# A nanobody interface with EpsQ

The target is the EpsQ protein from Bacillota, or possibly one domain of it: MIKKICAGIVTYNPDILRLKKNISNIANQVKTIIIFDNGSENINNIIELISCYSNVYILNNPENKGIAYALNKIFEWGKKNNFEWVLTLDQDSVAPLNLIKYLSEFISEKNAIVAPNILYKDNEQYKEIHDHDYEYVSWAITSASLTQLKAWEEIGGFDEYLFIDKVDYDFCVRLRCKGYFLVRTYKVTLDHELGNLNCIRLFGKTIYVTHHSPQRKYYMVRNSIYLKKKLGSGTPARDVIKLIAKTLLFEKKKMLNFSFIYRGIVDGAKS

The starting binder is a nanobody (VHH) of 113 residues: QVQLVESGGGLVQPGRSLRLSCAASGYDISKYTMAWYRQAPGKQRELVASIDIDDDTEYADSVKGRFTISRDNGKNTVYLQMNSLKPEDTAVYYCNVLTAKYWGQGTQVTVSS

The two are predicted to dock like this:
């Protein structure tokens, strides 16, 4: 079983101490770890780090080509080297020591993705009590998820036009359209941090606001419009209106952000 | 501590061949994409050839068909076979892990009538 599982980590300017802990926790759970470095400035520290492990290898690219490209390179490597499953990890998530043990309980030809429970440390309202060991889900993030290589190949991999944002959503929709199941197990939990999460009180309610760069907003808009045309699903008009409203209410550089949103609308309509 | 020592440079006539060697110590080259770079006087250092962990190779257009990168993981050594040398190939040649930001002394290649 372990002989058929590799792990892939996409890196871009990682915190070396967290990356080391993540690698150390996974190195004995999988046959091989492949790192795809997406153009980090601290590449020398990454090179030194992986020299400490017998089963860690690196692929690198001089510039950042986005998450979908990096993931496809990891999966292509896994296929070429006769792996059947890829565990994907982001650079900052520290996987539990028993992760593969619990994910492997759900390995089957029908399951394209097996994911752990995710605990978001900065969001107290995300803590839930579960009365069952697993559930079938409609999508999962790629962090600490075990993905079937055959399923990845069958749908043509990750959509590299997306670059970033909605890459996992698109992938999961296409997997489910092929008849695959996505499983979340509650027997193992990944601690995960949300990005720029802020708390705002509005109309007597606490609202959590995630701030995104202008560049990220471009992709959020472009990809939402593109994916509606590609998949026939999603609500791009609602997504764009919501993003405009959040920008108007909560962003300081409103005109810069609106210019990126506008470009996203234009490029999304053209795709 | 990682060390890469280039050797095999020299003065040669146009049309001749040289084989450069790069001996690595302090880490296992089989884990990395290895590359040869060159820097001519007054010019920026440029990528010449690379070989990845699966031995897939890439070359700069100026050297395709003339240069061959290879490695021997058992000797922890990377090679650059340079055939049909031209005066334009005159440079200091360096080997490194692709995109790494430290450099050895390199080895001088001079192609001159």
């Amino acid at each position: 079983m372990i002989k058929k599982i590799c792990a892939g980590i996409v890196t871009y300017n990682p915190d070396i101490l967290r990356l080391k802990k993540n690698i150390s926790n996974i190195a004995n759970q999988v046959k091989t770890i492949i790192i795809f470095d997406n153009g980090s400035e601290n590449i020398n520290n990454i090179i030194e780090l992986i020299s400490c492990y017998s089963n860690v290898y690196i692929l690198n690219n001089p510039e950042n080509k986005g998450i979908a490209y990096a993931l496809n390179k990891i999966f292509e490597w896994g296929k070429k080297n006769n792996f059947e499953w890829v565990l994907t990890l982001d650079q900052d998530s520290v996987a539990p020591l028993n992760l593969i043990k619990y994910l492997s309980e759900f390995i089957s030809e029908k399951n394209a993705i097996v994911a752990p429970n995710i605990l978001y440390k900065d969001n107290e309202q995300y803590k839930e009590i579960h009365d069952h060991d697993y559930e079938y889900v409609s999508w999962a993030i790629t962090s600490a998820s075990l993905t079937q290589l055959k399923a990845w190949e069958e749908i043509g991999g990750f959509d590299e036009y997306l670059f970033i944002d909605k890459v996992d959503y698109d992938f999961c929709v296409r997997l489910r359209c092929k008849g695959y199941f996505l499983v979340r197990t509650y027997k193992v939990t990944l601690d995960h941090e949300l990005g720029n999460l802020n708390c705002i009180r509005l109309f007597g309610k606490t609202i959590y606001v995630t701030h995104h760069s202008p560049q990220r907003k471009y992709y959020m808009v472009r990809n939402s419009i593109y994916l509606k045309k590609k998949l026939g699903s999603g609500t791009p008009a609602r997504d764009v209106i919501k993003l405009i409203a959040k920008t108007l209410l909560f962003e300081k550089k409103k005109m810069l952000n609106f210019s990126f949103i506008y470009r996203g609308i234009v490029d999304g309509a053209k795709s | 501590q990682v060390q890469l020592v280039e050797s095999g440079g020299g003065l040669v006539q146009p049309g001749r061949s040289l084989r450069l060697s790069c001996a690595a110590s302090g880490y296992d080259i089989s884990k990395y994409t290895m590359a040869w770079y060159r820097q001519a006087p007054g010019k920026q250092r440029e990528l010449v050839a690379s070989i990845d962990i699966d031995d897939d190779t890439e070359y700069a257009d100026s050297v395709k068909g003339r240069f061959t990168i290879s490695r021997d993981n058992g000797k922890n050594t990377v090679y650059l076979q340079m055939n049909s040398l031209k005066p334009e190939d005159t440079a200091v040649y360096y080997c490194n892990v692709l995109t790494a930001k430290y450099w050895g002394q390199g080895t001088q290649v001079t192609v001159s009538s």

The site combines two helical stretches of the target, I43 to S51 and K73 to K80, with the strand from V56 to N60 and nearby loops. The binder's CDR1 meets the first helix and the strand, CDR2 reaches the second helix, and CDR3 lies against target I43, N44, I47, N60 and P62. Nanobody numbering is sequential along the chain.

All structures and binding effects here are computed rather than measured, and may be mistaken. Each variant is built on and compared with the incumbent, the best design so far.

## CDR3 and CDR1 along the first helix

The first variant, K101E, reverses the charge of a CDR3 lysine that rests on target I43 and hydrogen-bonds to target N44 through its own backbone. With this edit in the binder, predicted affinity holds. The glutamate loses the I43 contact but keeps the backbone bond, which may matter more here than the side chain. The starting design remains the incumbent.

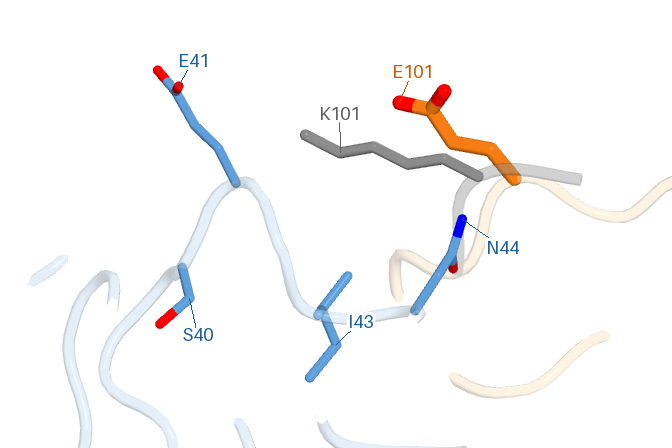
K101E near target E41, I43 and N44, with the old side chain gray, the new one orange and target residues blue. These views use one predicted model apiece and draw its polar contacts as dashes; the description keeps to bonds found in a majority of the models.

S30G+Y32R alters CDR1, where S30 grazes target Y57, while Y32 lies against target I47, I50 and I58 and hydrogen-bonds to the I47 backbone. The pair severely compromises predicted affinity and is discarded. No reliable bound structure emerges, so new contacts cannot be described. A charge among isoleucines is a plausible cause, but glycine could also loosen the loop.

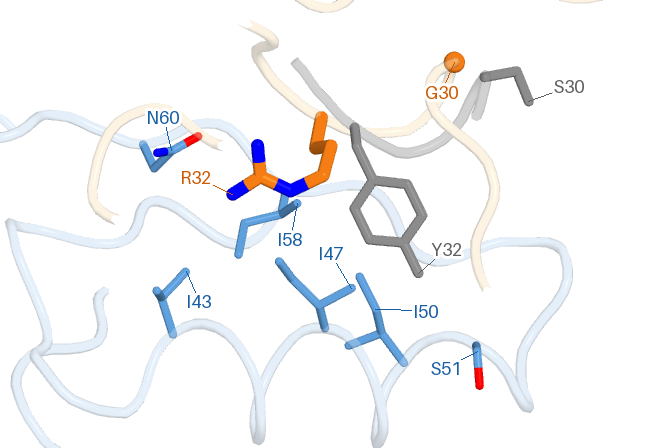
S30G+Y32R, shown with target I47, I50, S51 and I58.

A100S adds a hydroxyl to a CDR3 alanine that only brushes target I43, N44 and I47. This edit strengthens modelled binding. The serine hydrogen-bonds to target N44, apparently supplying a partner for the amide with little added bulk. A100S is carried forward.

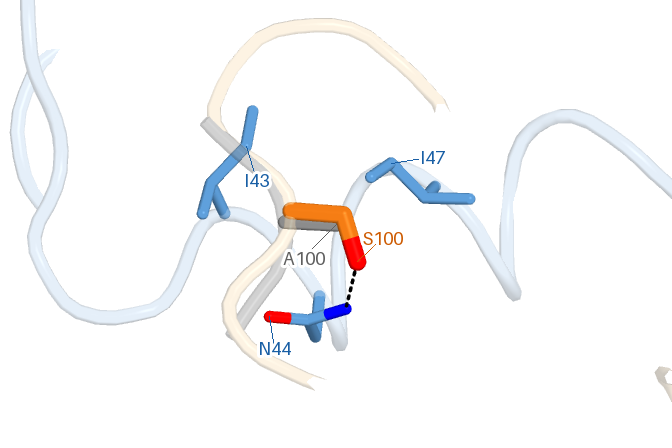
A100S beside target I43, N44 and I47.

## The loops flanking the target strand

In CDR3, T99H replaces a threonine that hydrogen-bonds to target N60 and leans on P62. The binder is predicted to bind about as well as before. Histidine trades the hydrogen bond for contact along target N60, N61 and P62. Meanwhile, binder L98 stops packing on N60, and binder K101 loses a bond that it makes to the target E41 backbone in the incumbent. Gains and losses may cancel, and the edit is not kept.

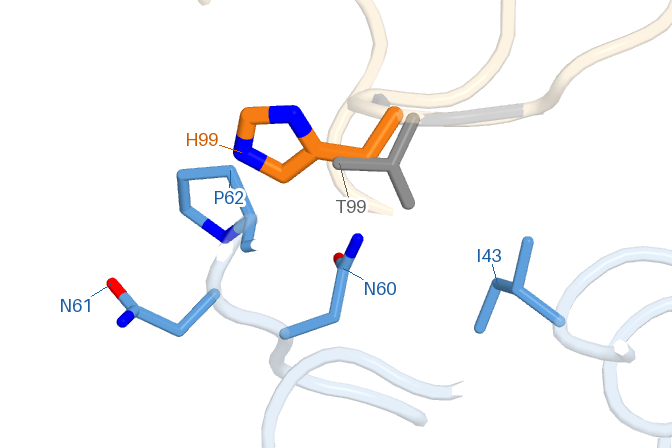
T99H beside target N60, N61 and P62.

S30I places a branched hydrophobic group at the CDR1 position that skims target Y57. When it enters the binder, predicted affinity falls. Isoleucine makes no closer contact than serine, and binder K101 again loses its bond to the target E41 backbone. The local contacts do not explain the decline, and S30 stays.

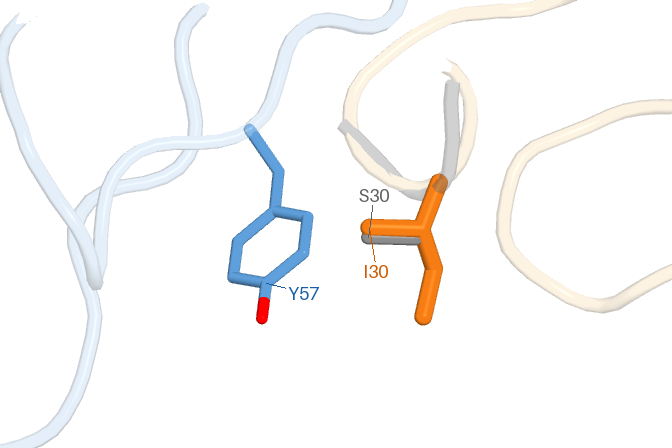
S30I next to target Y57.

T99S+Y102S shrinks two CDR3 residues: the threonine at target N60 and P62, and a tyrosine resting on target N44. The combination boosts predicted affinity. S99 gives up the N60 hydrogen bond and only brushes its surroundings, whereas S102 forms a hydrogen bond to N44. Better polar pairing with this asparagine is a plausible reason, although neither edit is tested alone. Both join the incumbent.

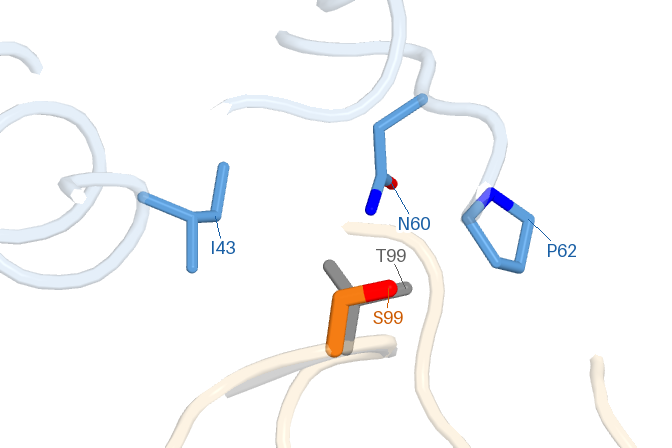
The T99S edit, shown with target I43, N60 and P62.

K31Y replaces a CDR1 lysine that lies on target Y57 and hydrogen-bonds to the backbone of target Y53, S54 and V56. Its own backbone also pairs with that of target I58. The edit greatly weakens modelled binding and is dropped. Tyrosine keeps the I58 pairing, packs on S54 and Y57 and still bonds to the S54 backbone, but loses the bonds to Y53 and V56. A flexible ammonium group can donate to several carbonyls at once, which a rigid phenol probably cannot reproduce.

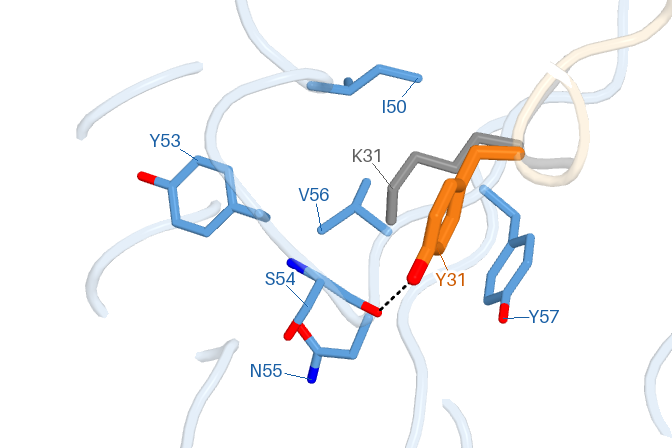
K31Y beside target Y53, S54, V56 and Y57.

L98Q+S99Q changes adjacent CDR3 residues. L98 packs on target N60 and bonds to it through the binder backbone, while S99 makes only glancing contacts. The binder ends up binding far worse in the prediction. Q98 loses the backbone bond and scarcely reaches N60, Q99 settles on N60 and P62, and binder D52 leaves target L59. Binder D54 gains a salt bridge to target K80 and binder K101 regains contact with target I43, evidently without compensating. Losing the anchor at position 98 may be responsible, but the edits cannot be separated, and neither is kept.

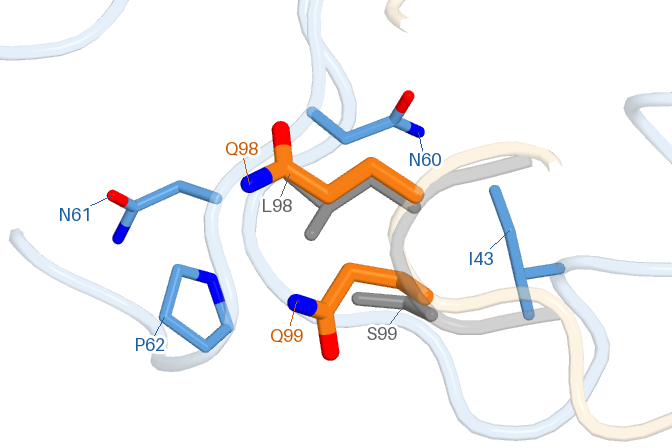
L98Q+S99Q near target I43, N60, N61 and P62.

K31R+S100A exchanges the backbone-binding CDR1 lysine for arginine and removes the CDR3 hydroxyl that bonds to target N44. With both edits in place, predicted affinity falls, so the incumbent stands. Arginine keeps the Y57 and I58 contacts and bonds to the backbone of target I50, Y53 and V56, while alanine loses the N44 bond. Since A100S is favorable alone, its reversal could account for the decline, leaving the effect of arginine unresolved.

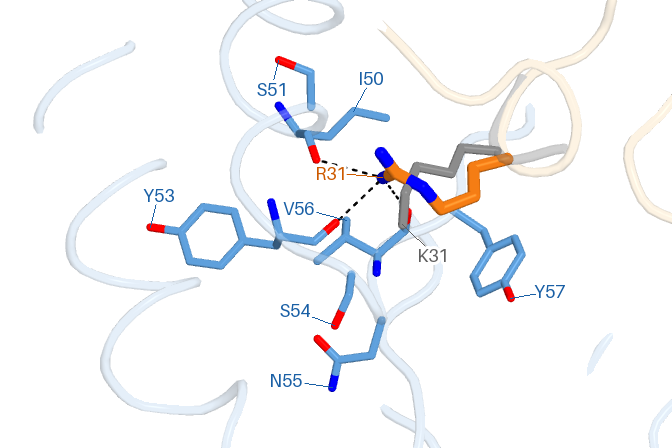
The K31R edit, shown with target I50, Y53, S54, V56 and Y57.

## CDR2 against the second helix

D54M replaces a CDR2 aspartate that, in the incumbent, hydrogen-bonds to target W77 and N81 and lies against K80. The edit raises predicted affinity. Methionine packs on target L59, W77 and K80, and its backbone hydrogen-bonds to K80. Leucine, the tryptophan ring and the lysine's aliphatic stem offer a largely nonpolar surface, which likely suits a flexible hydrophobic chain better than a carboxylate. D54M is carried forward.

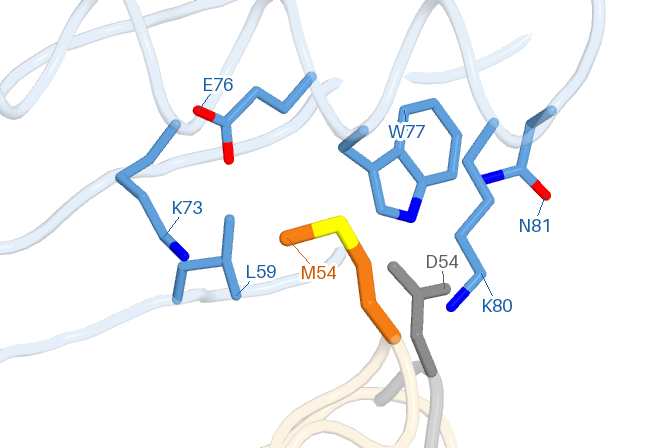
D54M near target L59, W77, K80 and N81.

## The isoleucine patch and the CDR3 contacts

Y32V shortens the CDR1 tyrosine that covers target I47, I50 and I58 and now hydrogen-bonds to the backbone of I47 and S51. This edit sharply weakens modelled binding and is not retained. Valine makes only faint contact with I50 and I58, and the tyrosine's hydrogen bonds disappear. Binder K31 and K101 also lose their bonds to the backbone of target V56 and E41, respectively. Hydrophobicity alone seems insufficient without the ring's reach and its hydroxyl.

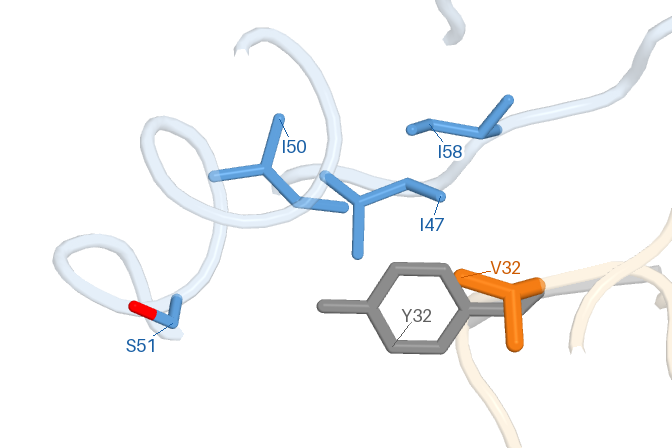
Y32V beside target I47, I50, S51 and I58.

L98Y+S102Y replaces the CDR3 leucine at target N60 and P62 and the serine bonded to target N44. The binder is expected to bind about as well as before. Y98 preserves the leucine's packing and backbone bond, while Y102 bonds to target E48 instead. Binder S100 loses its N44 bond, and binder K101 loses its hydrogen bond and salt bridge to target E41. New contacts may offset these losses: binder Y27 meets target S51, S99 bonds to target N60, and K101 packs on target N44. The incumbent is unchanged.

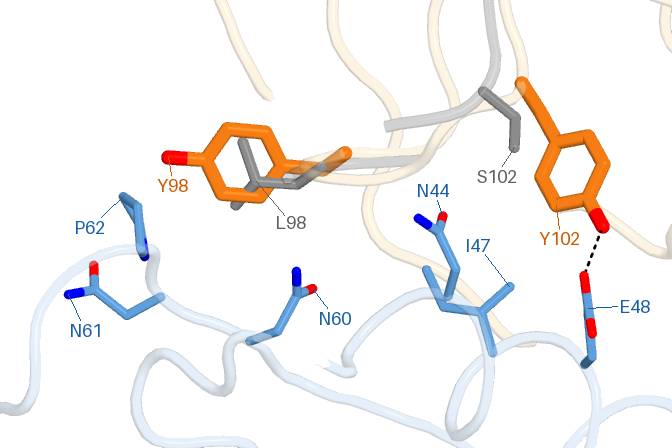
L98Y+S102Y, shown with target N44, E48, N60 and P62.

S99L enlarges the CDR3 serine, which now rests on target I43. When leucine takes its place, predicted affinity falls, and the edit is set aside. The new side chain contacts target P62 rather than I43. Size alone is an unlikely explanation, since histidine was tolerated here in an earlier incumbent. A purely nonpolar group may suit this partly polar edge poorly.

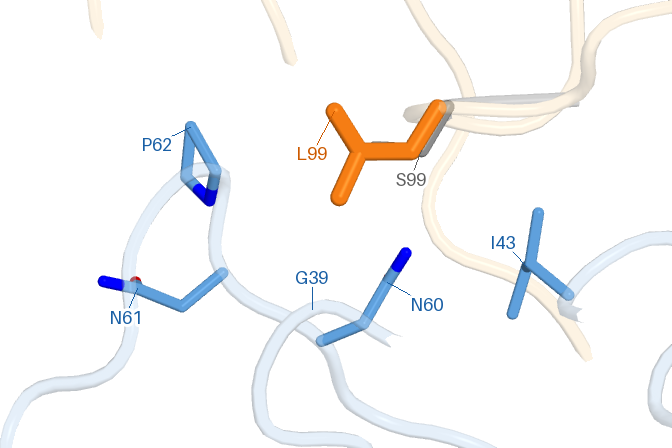
S99L near target I43, N60 and P62.

Y32V+L98Y combines edits to the CDR1 tyrosine on the isoleucine patch and the CDR3 leucine at target N60 and P62. The pair severely compromises predicted affinity and is discarded. V32 touches target I47 and I58 but forms no hydrogen bonds, while Y98 keeps its backbone bond and extends to target N61. Binder V2 and S99 gain contacts, but K31 loses its bond to target V56, and D52 and M54 both leave target L59. Because Y32V alone causes a large decline, it is the likely cause here too.

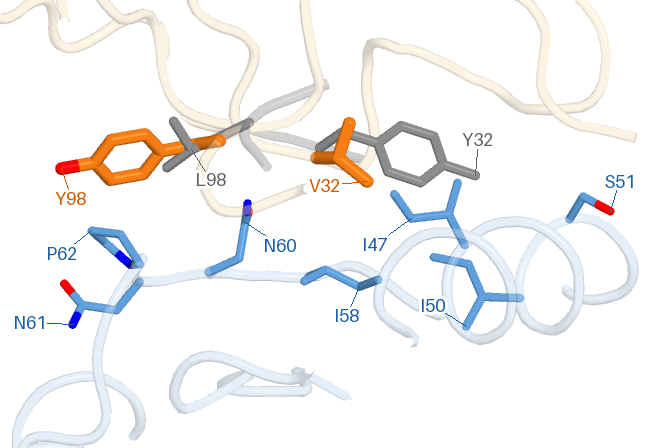
Y32V+L98Y, shown with target I47, I58, N60, N61 and P62.

## What the target wants from a binder

The best design carries D54M+T99S+A100S+Y102S. It has a confidently modelled interface and is predicted to bind far better than the starting nanobody.

Its sequence is: QVQLVESGGGLVQPGRSLRLSCAASGYDISKYTMAWYRQAPGKQRELVASIDIMDDTEYADSVKGRFTISRDNGKNTVYLQMNSLKPEDTAVYYCNVLSSKSWGQGTQVTVSS

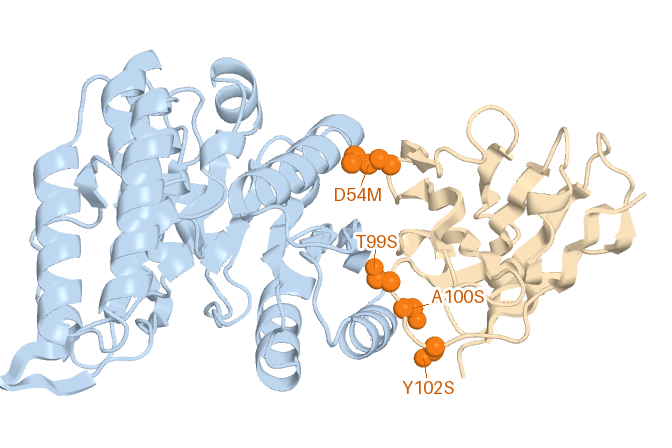
The whole final complex, with the target pale blue, the binder pale orange and side chains that differ from the start as orange spheres.

In CDR1, the predictions favor keeping K31 as a flexible donor to the target backbone around Y53 to V56, and Y32 as a hydroxyl-bearing ring over target I47, I50 and I58. In CDR2, they favor hydrophobic methionine at position 54, packed on target L59, W77 and K80, alongside binder D52 and I53.

In CDR3, they favor serine at position 100, bonded to target N44, with serines at 99 and 102 supported only as a pair. Position 98 appears to need a residue that preserves packing and the backbone bond at target N60, as leucine and tyrosine do. Position 101 tolerates charge reversal, at least in the starting design.

The predictions argue against isoleucine at binder position 30, tyrosine at 31, valine at 32 and leucine at 99. They also disfavor S30G+Y32R and L98Q+S99Q, although the contribution of each edit within these pairs remains unknown.